The target is a type II toxin-antitoxin system RelE/ParE family toxin from Chitinophagaceae.

Target sequence: MEKEIVWTKQAEADFWDIVTYLKECWPPEVLTRFEKALLVKTQLLQKQPSIGFKSHKHSRFRKTFVTKYYAIIYTVKKEQLVILRVVHVRMK

Starting nanobody binder, numbered sequentially along the chain: QVQLVESGGGLVQAGGSLRLSCAASGRTGILYAVGWFRQAPGKEREIVGAINLGNGKTYYADSVRGRVTISRDYAQNTVYLQMNSLKPEDTAVYYCAAITPFRSGRLYNEALYAYWGQGTQVTVSS

A model of the two together, with the target as the first chain:
């Protein structure tokens, strides 16, 4: 059974901040690619919630890339996958 | 933040075909899936079919399986419902609706659809 995906309010805010940045600073196709990659990743997580790596700091959280520049942080519950944050990938 | 507008409804003879369009505007980057629903006079609203915009996977209700096809045009932010071999029983108001990534799951689950169009009338005469 595929899990329901639910985003926290903070994760939604993260998403809109990224959309705003990409719209202001990049050609439209960059935003389109980010949005499509996010949709594809969330679909994959519904079927395979364990594909993300465990968070270095919080073992109950997992992290998976959406693009080479952005990742989602999420946790898996019995009937839901909860998206906690969408973050820029740090190179440090 | 998303507006959905149905078009293409009208009067058609039994056995005929009709293509409905669902045009999305506004913050369309948040659309996870689009579904088509219908409500006939005196009946509960029911799903006709849906498409996942990320992977193209489709769902069709058993009552219309084999007679409808859902497709999309990324450039125009439009989802189509092609209906063939129409029957008088297909007479209904048809709605498009959308699921966002913020709450998503099984496409047949009406409760997940956050945005709804106002509907377009389809009338199939004998």

All structures and effects on binding described here are computed, and none has been checked by experiment.

## Design 1: G54D+F102Y

Binder G54 in CDR2 grazes target L39 and V40. Binder F102 in CDR3 shares a backbone hydrogen bond with target W7 and nestles against W7, E12, F15 and W16. What does G54D+F102Y do?

Result: The pair is predicted to be strongly deleterious, and no reliable bound structure emerges. A charge beside nonpolar residues or a hydroxyl in an aromatic pocket could be costly, but neither swap is isolated. The starting binder remains the parent, the design on which further swaps are made.

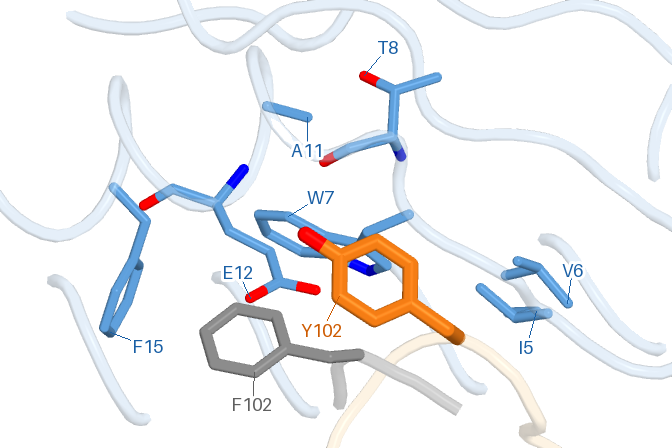
F102Y is laid onto the parent's pose near target W7, E12 and F15, with the old side chain gray, the new one orange and target residues blue. These views use one predicted model apiece and draw its polar contacts as dashes; the text counts only contacts that most of the models share.

## Design 2: S104N

In CDR3, binder S104 pairs its backbone with that of I5 on a target strand. How does S104N fare?

Result: The swap is computed to be unfavorable and is dropped. The binder's placement becomes uncertain, perhaps because the larger amide fits poorly where the two backbones meet.

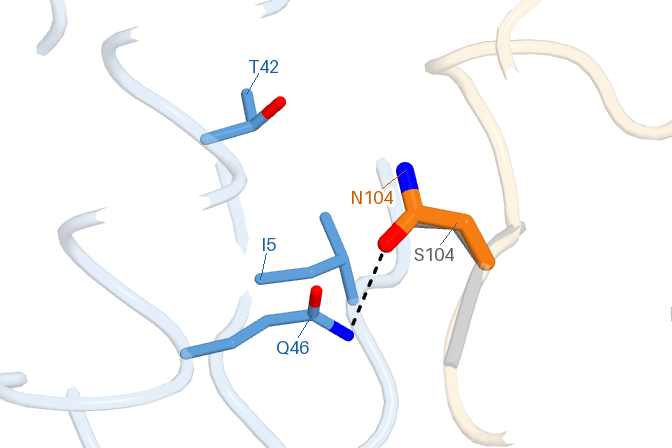
S104N is shown with target I5, T42 and Q46.

## Design 3: Y32N

Binder Y32 in CDR1 rests against target L39 and hydrogen bonds to Q46. What follows from Y32N?

Result: This design is predicted to be strongly deleterious, leaving the parent unchanged. There is no dependable complex to inspect, but asparagine probably lacks the surface and reach that tyrosine brings to the target helix.

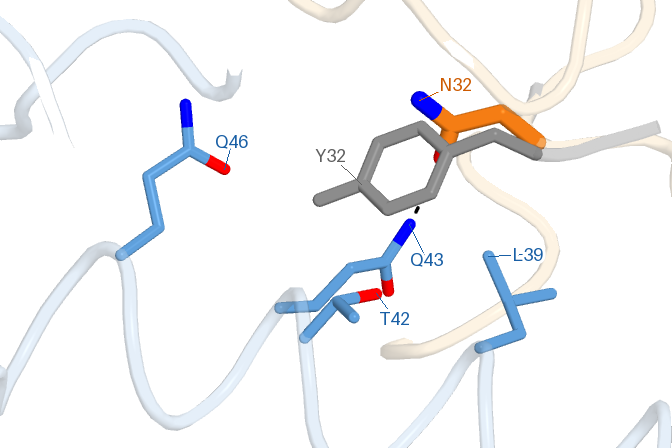
Y32N appears beside target L39, T42, Q43 and Q46.

## Design 4: G29K+Y32V+L112K

In the binder's CDR1, G29 brushes target E35, while Y32 contacts target L39 and Q46. Binder L112 in CDR3 just reaches target E4. What is the effect of G29K+Y32V+L112K?

Result: Computed to be strongly unfavorable, the combination is discarded. Although both lysines replace residues near target glutamates, no credible binding arrangement results. Losing the tyrosine is a plausible cause, given Design 3, though the lysines may contribute.

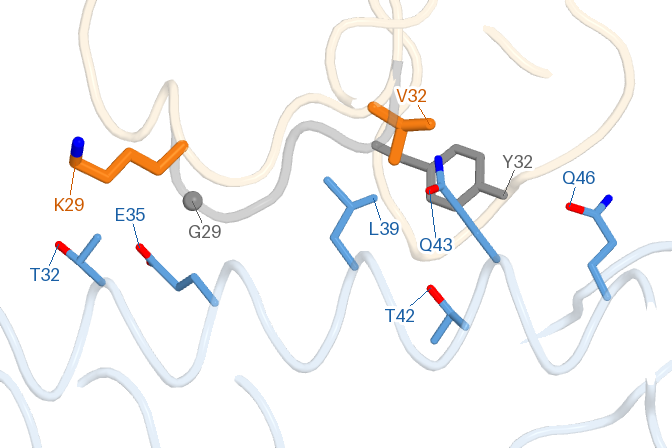
Y32V and G29K are drawn with target E35, L39, T42 and Q46.

## Design 5: I30L

Binder I30 in CDR1 lies against the rings of target F15 and W16. Does moving its side-chain branch with I30L matter?

Result: The swap is predicted to be neutral, and the parent keeps isoleucine. Leucine still touches target W16 but no longer F15, suggesting that an exact fit here matters little.

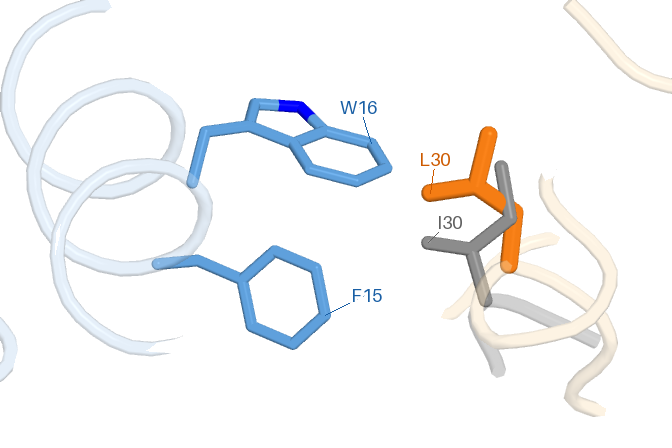
I30L is shown next to target F15 and W16.

## Design 6: G29V

Binder G29 in CDR1 makes only glancing contact with target E35. What happens when G29V gives it a side chain?

Result: The swap is predicted to be beneficial, and this design becomes the parent. V29 itself has no steady target contact, but its neighbors change. Binder T28 now meets target W16 and hydrogen bonds to E35. Binder R27 trades a like-charge approach to target K23 for a backbone hydrogen bond with it. Meanwhile, binder I30 leaves target W16, and binder Y74 loses its hydrogen bond to target K36. Valine, less flexible than glycine, may help by reshaping the loop.

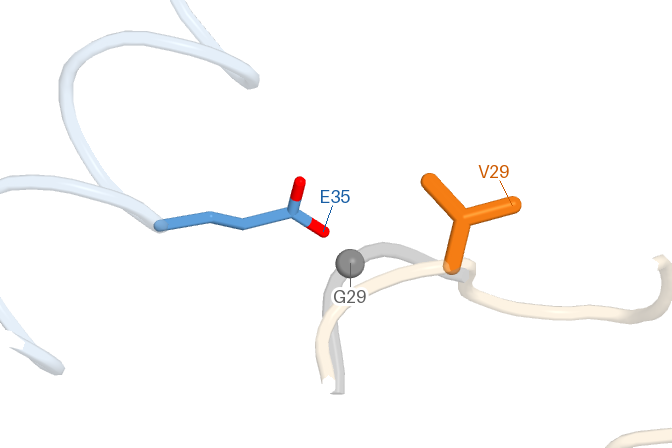
G29V is shown with target E35.

## Design 7: L53I

Binder L53 in CDR2 skims target L39. How does L53I compare with the parent?

Result: It is predicted to be neutral and is not kept. I53 settles against target L39 while binder Y32 loses its contact there, so the gain and loss may cancel.

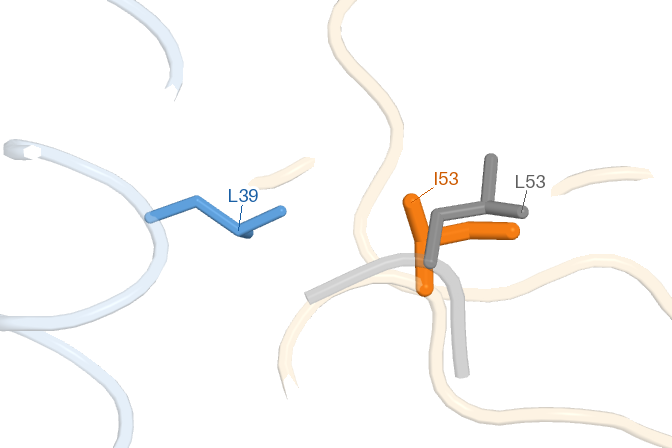
L53I appears beside target L39.

## Design 8: S104T

Binder S104 holds target I5 through a hydrogen bond between backbones. What comes of adding a methyl group with S104T?

Result: The swap is computed to be strongly unfavorable, so serine stays. T104 preserves the bond to target I5 and adds one to Q46, so the contacts do not explain the decline.

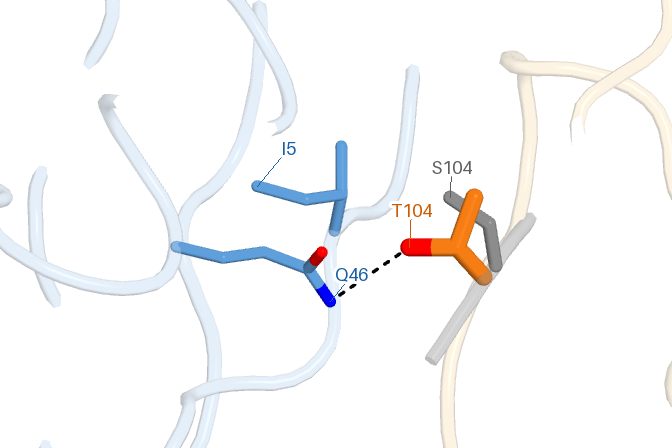
S104T is drawn with target I5 and Q46.

## Design 9: L31P+R103I

Binder L31 in CDR1 lightly touches target L39, and binder R103 in CDR3 forms a salt bridge with target E4. How does L31P+R103I fare?

Result: The pair is predicted to be strongly deleterious and is set aside. No trustworthy complex is obtained. Isoleucine cannot form the salt bridge, and proline may distort CDR1; either could be responsible.

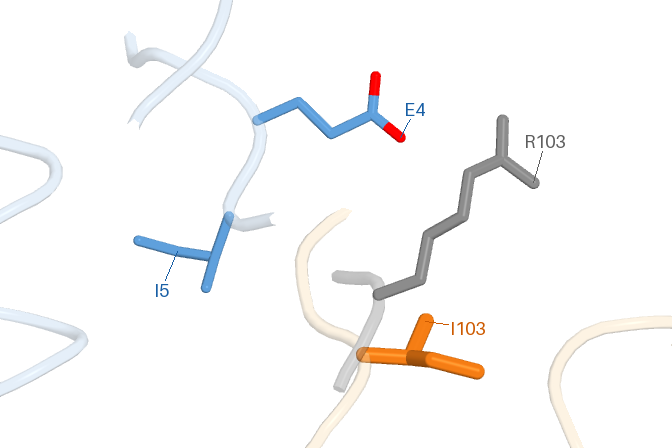
R103I is shown near target E4 and I5.

## Design 10: P101K+F102I

Binder P101 and F102 in CDR3 both make backbone hydrogen bonds to target W7, and the phenyl ring sits among target W7, E12, F15 and W16. What does P101K+F102I do?

Result: This design is computed to be strongly unfavorable, and the parent stands. The binder cannot be placed reliably. Putting a charge in nonpolar surroundings and removing the ring are both plausible causes.

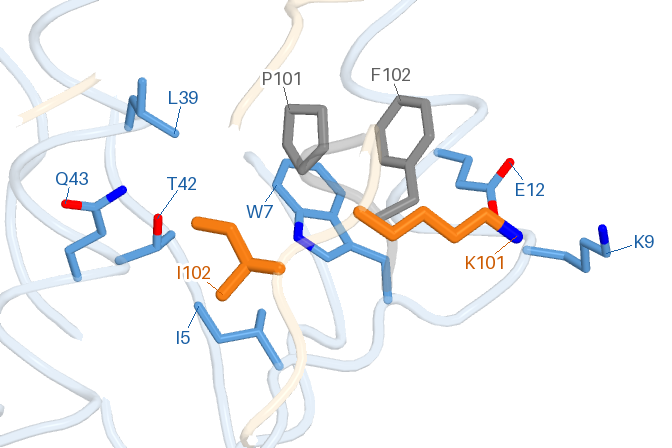
F102I and P101K are overlaid on the parent's pose near target W7, E12, L39 and T42.

## Design 11: F102L

Binder F102 faces target W7, E12, F15 and W16. What happens with F102L, which keeps the position hydrophobic?

Result: The swap is predicted to be strongly deleterious and is dropped. With no convincing complex after this single change, hydrophobicity alone appears insufficient. The target's aromatic cluster probably needs the size and flat face of the phenyl ring.

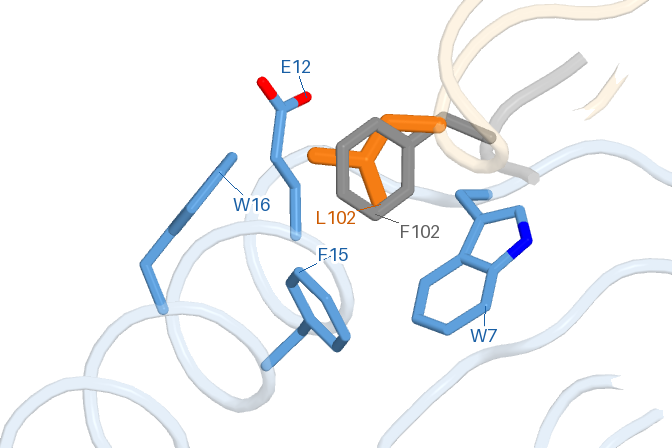
F102L is shown among target W7, E12, F15 and W16.

## Design 12: P101I+S104T+Y108E

In CDR3, binder P101 and S104 make backbone hydrogen bonds to target W7 and I5, respectively, while binder Y108 has no lasting target contact. What is the effect of P101I+S104T+Y108E?

Result: The combination is computed to be favorable, and all three swaps enter the parent. Both backbone bonds survive. I101 fits against target W7 and L38, T104 hydrogen bonds to target Q46, and E108 finds no steady partner.

Binder V29, I30 and Y32 gain contacts with target W16, L38 and T42, respectively. The hydrogen bonds from binder R27 to target K23 and from binder Y32 to target Q46 disappear. Better nonpolar filling by I101 is one possible explanation, but no swap can be credited alone. Since S104T by itself is computed to be strongly unfavorable, its effect may depend on its neighbors or be outweighed by them.

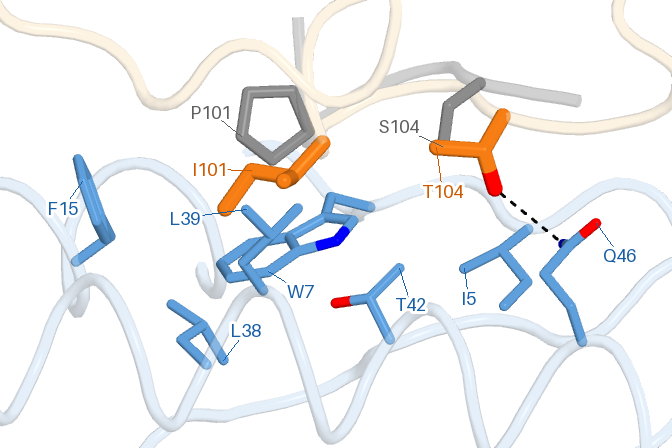
S104T and P101I are drawn with target I5, W7, L38 and Q46.

## Design 13: Y32L+N55L

Binder Y32 now leans on target T42 and Q43, and binder N55 in CDR2 grazes that same glutamine. How does Y32L+N55L compare?

Result: Predicted to be strongly deleterious, the pair is not kept. L32 contacts target L39 instead, L55 only brushes target Q43 and K47, and binder I30 loses target L38. This parent already lacks the tyrosine's hydrogen bond, so the ring itself may matter, although N55L could share the blame.

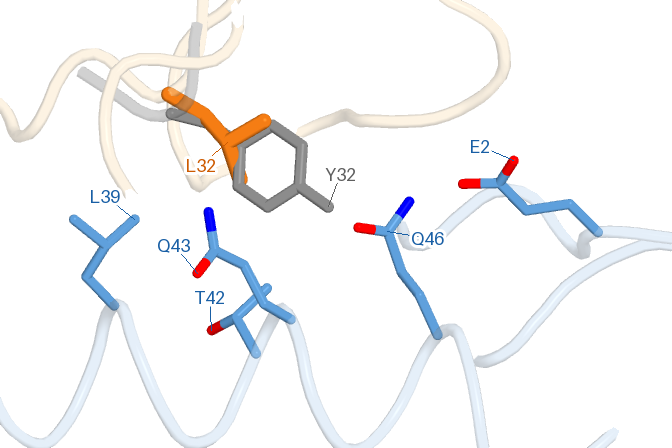
Y32L appears with target L39, T42, Q43 and Q46.

## Design 14: L31G+I101G+G105S

Binder L31 skims target L39, and binder I101 lies against target W7 and L38, with a backbone bond to the former. Binder G105 in CDR3 has faint contacts with target E2, K3, E4 and Q46. What follows from L31G+I101G+G105S?

Result: The set is computed to be strongly unfavorable and is discarded. Its bound arrangement is uncertain. Removing two hydrophobic side chains may leave gaps and loosen the loops, and serine may fit poorly at 105.

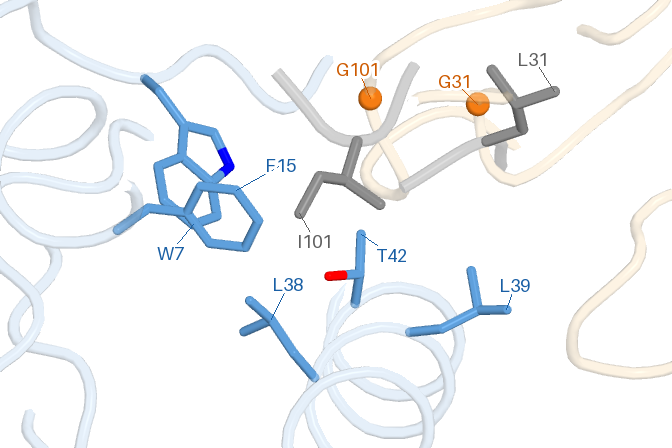
I101G and L31G are laid onto the parent's pose beside target W7, F15, L38 and L39.

## Design 15: V29F+G105R+L112K

Binder V29 touches target W16, while binder G105 and L112 both lie at the edge of contact with target E4. What does V29F+G105R+L112K do?

Result: This design is predicted to be strongly deleterious, so the parent is retained. F29 meets target F15 and E35, R105 rests on target E4, and K112 forms a salt bridge with that glutamate. Binder R27 and I30 gain target W16, and binder I101 gains target F15, but I30 loses target E35, L38 and L39. The bulky ring may displace CDR1, though the contacts do not settle the cause.

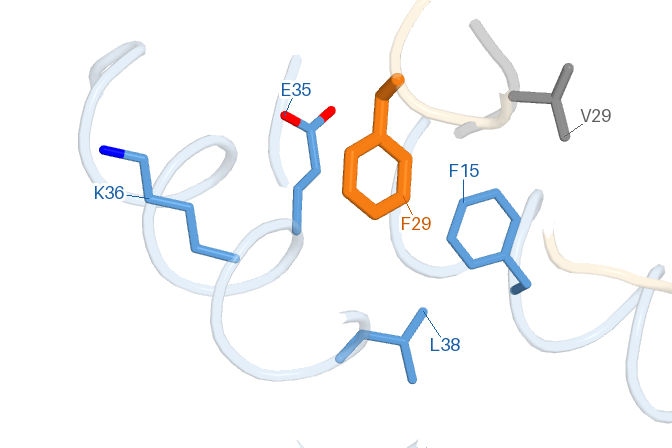
V29F is shown near target F15, E35, K36 and L38, with the parent laid onto the new pose.

## Design 16: N55V+R103F

Binder N55 just reaches target Q43. Binder R103 pairs with the charge of target E4 and lies against V6. How does N55V+R103F fare?

Result: The pair is computed to be strongly unfavorable and is dropped. As in Design 9, replacing the arginine accompanies the loss of a reliable complex. This suggests that the salt bridge matters, though neither design isolates it.

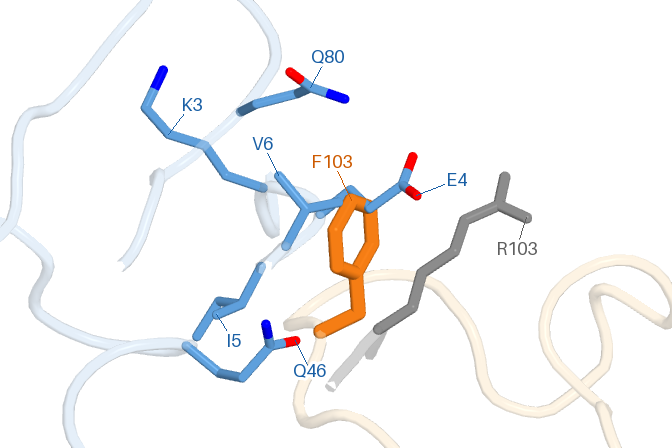
R103F is overlaid on the parent's pose near target E4, I5 and V6.

## Design 17: G105D

Binder G105 lightly contacts target E2, K3, E4 and Q46. What is the effect of G105D?

Result: The swap is predicted to be strongly deleterious, and glycine stays. No dependable placement is found. Aspartate may be repelled by target E2 and E4, or the loop may need glycine's small size and flexibility, which would also fit the designs carrying serine or arginine here.

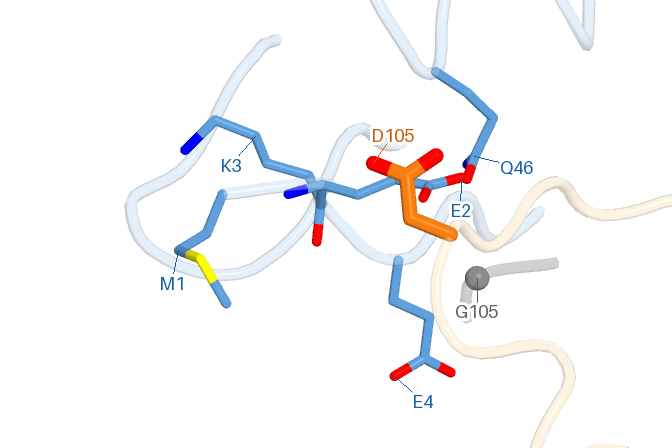
G105D is laid onto the parent's pose beside target E2, K3, E4 and Q46.

## Design 18: K57L

Binder K57 in CDR2 sits near another positive charge, target K47. What happens with K57L?

Result: The change is predicted to be neutral and is not carried forward. Leucine removes the like-charge pairing and only grazes target K47. Any repulsion may already be weak, perhaps screened by water.

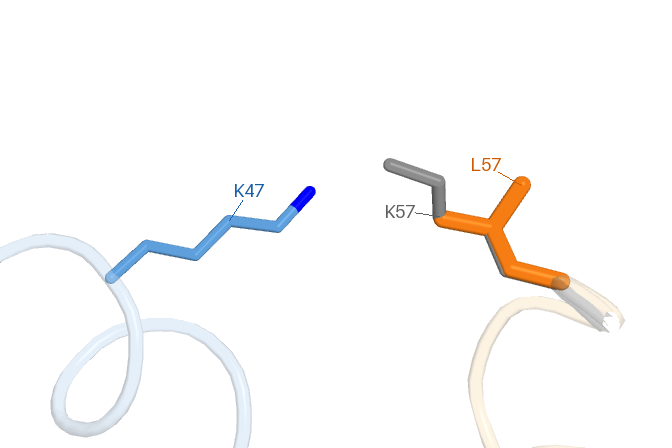
K57L is shown with target K47.

## Design 19: I30G+R106P

Binder I30 rests against target F15, E35, L38 and L39, while binder R106 in CDR3 brushes target M1 and E2. How does I30G+R106P compare with the parent?

Result: The pair is predicted to be beneficial, and both swaps are kept. G30 makes a backbone hydrogen bond to target E35, and P106 has no steady target contact. Binder V29 moves from target W16 to F15 and V19, while binder R27 takes up contact with W16. Glycine may let CDR1 settle differently, and proline may stiffen CDR3, but their contributions cannot be separated.

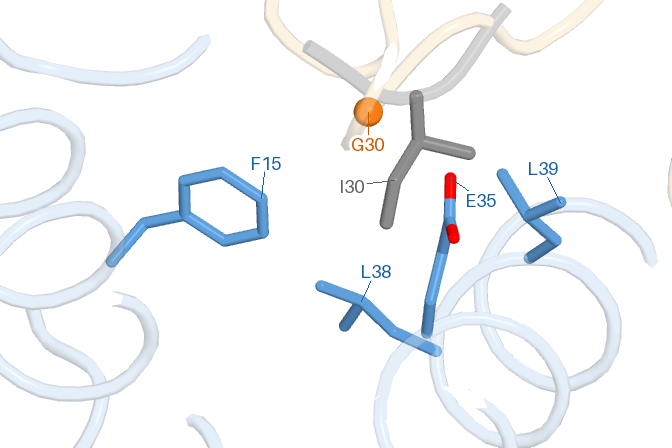
I30G is drawn with target F15, E35, L38 and L39.

## The resulting binder

Design 19 is the best overall and is computed to be far more favorable than the start, with a confidently modeled interface. It carries G29V+I30G+P101I+S104T+R106P+Y108E.

Final sequence: QVQLVESGGGLVQAGGSLRLSCAASGRTVGLYAVGWFRQAPGKEREIVGAINLGNGKTYYADSVRGRVTISRDYAQNTVYLQMNSLKPEDTAVYYCAAITIFRTGPLENEALYAYWGQGTQVTVSS

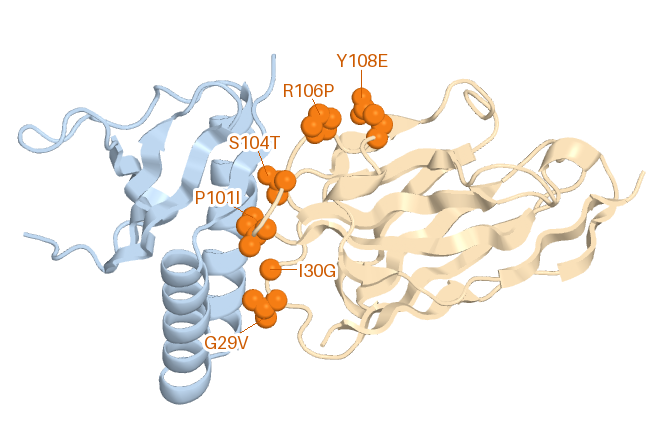
The whole complex shows the target in pale blue and the binder in pale orange, with side chains that differ from the start as orange spheres.

## What this target wants

The predictions favor a CDR3 that runs along the target strand, with backbone hydrogen bonds from binder positions 101 and 102 to target W7 and from 104 to target I5. Binder F102 supplies a phenyl ring for the cluster of target W7, F15 and W16. Beside it, the best design places hydrophobic I101 against target W7, L38, L39 and T42, and positive R103 against target E4. Binder position 104 suits a small hydroxyl side chain, with threonine favored only alongside P101I+Y108E, and 105 is best left as glycine.

On the target's helices, the predictions favor binder Y32 against L39, T42 and Q46, and a compact hydrophobic valine at binder position 29 against F15, V19, L31 and E35. Binder position 30 can do without a side chain, at least together with R106P.

The predictions argue against replacing binder F102 or Y32, putting asparagine at 104, or placing an acid at 105. Hydrophobic replacements for R103 and a bulky ring at 29 also look risky, though that evidence comes only from combined swaps. An added hydrogen bond or salt bridge does not by itself ensure better predicted binding.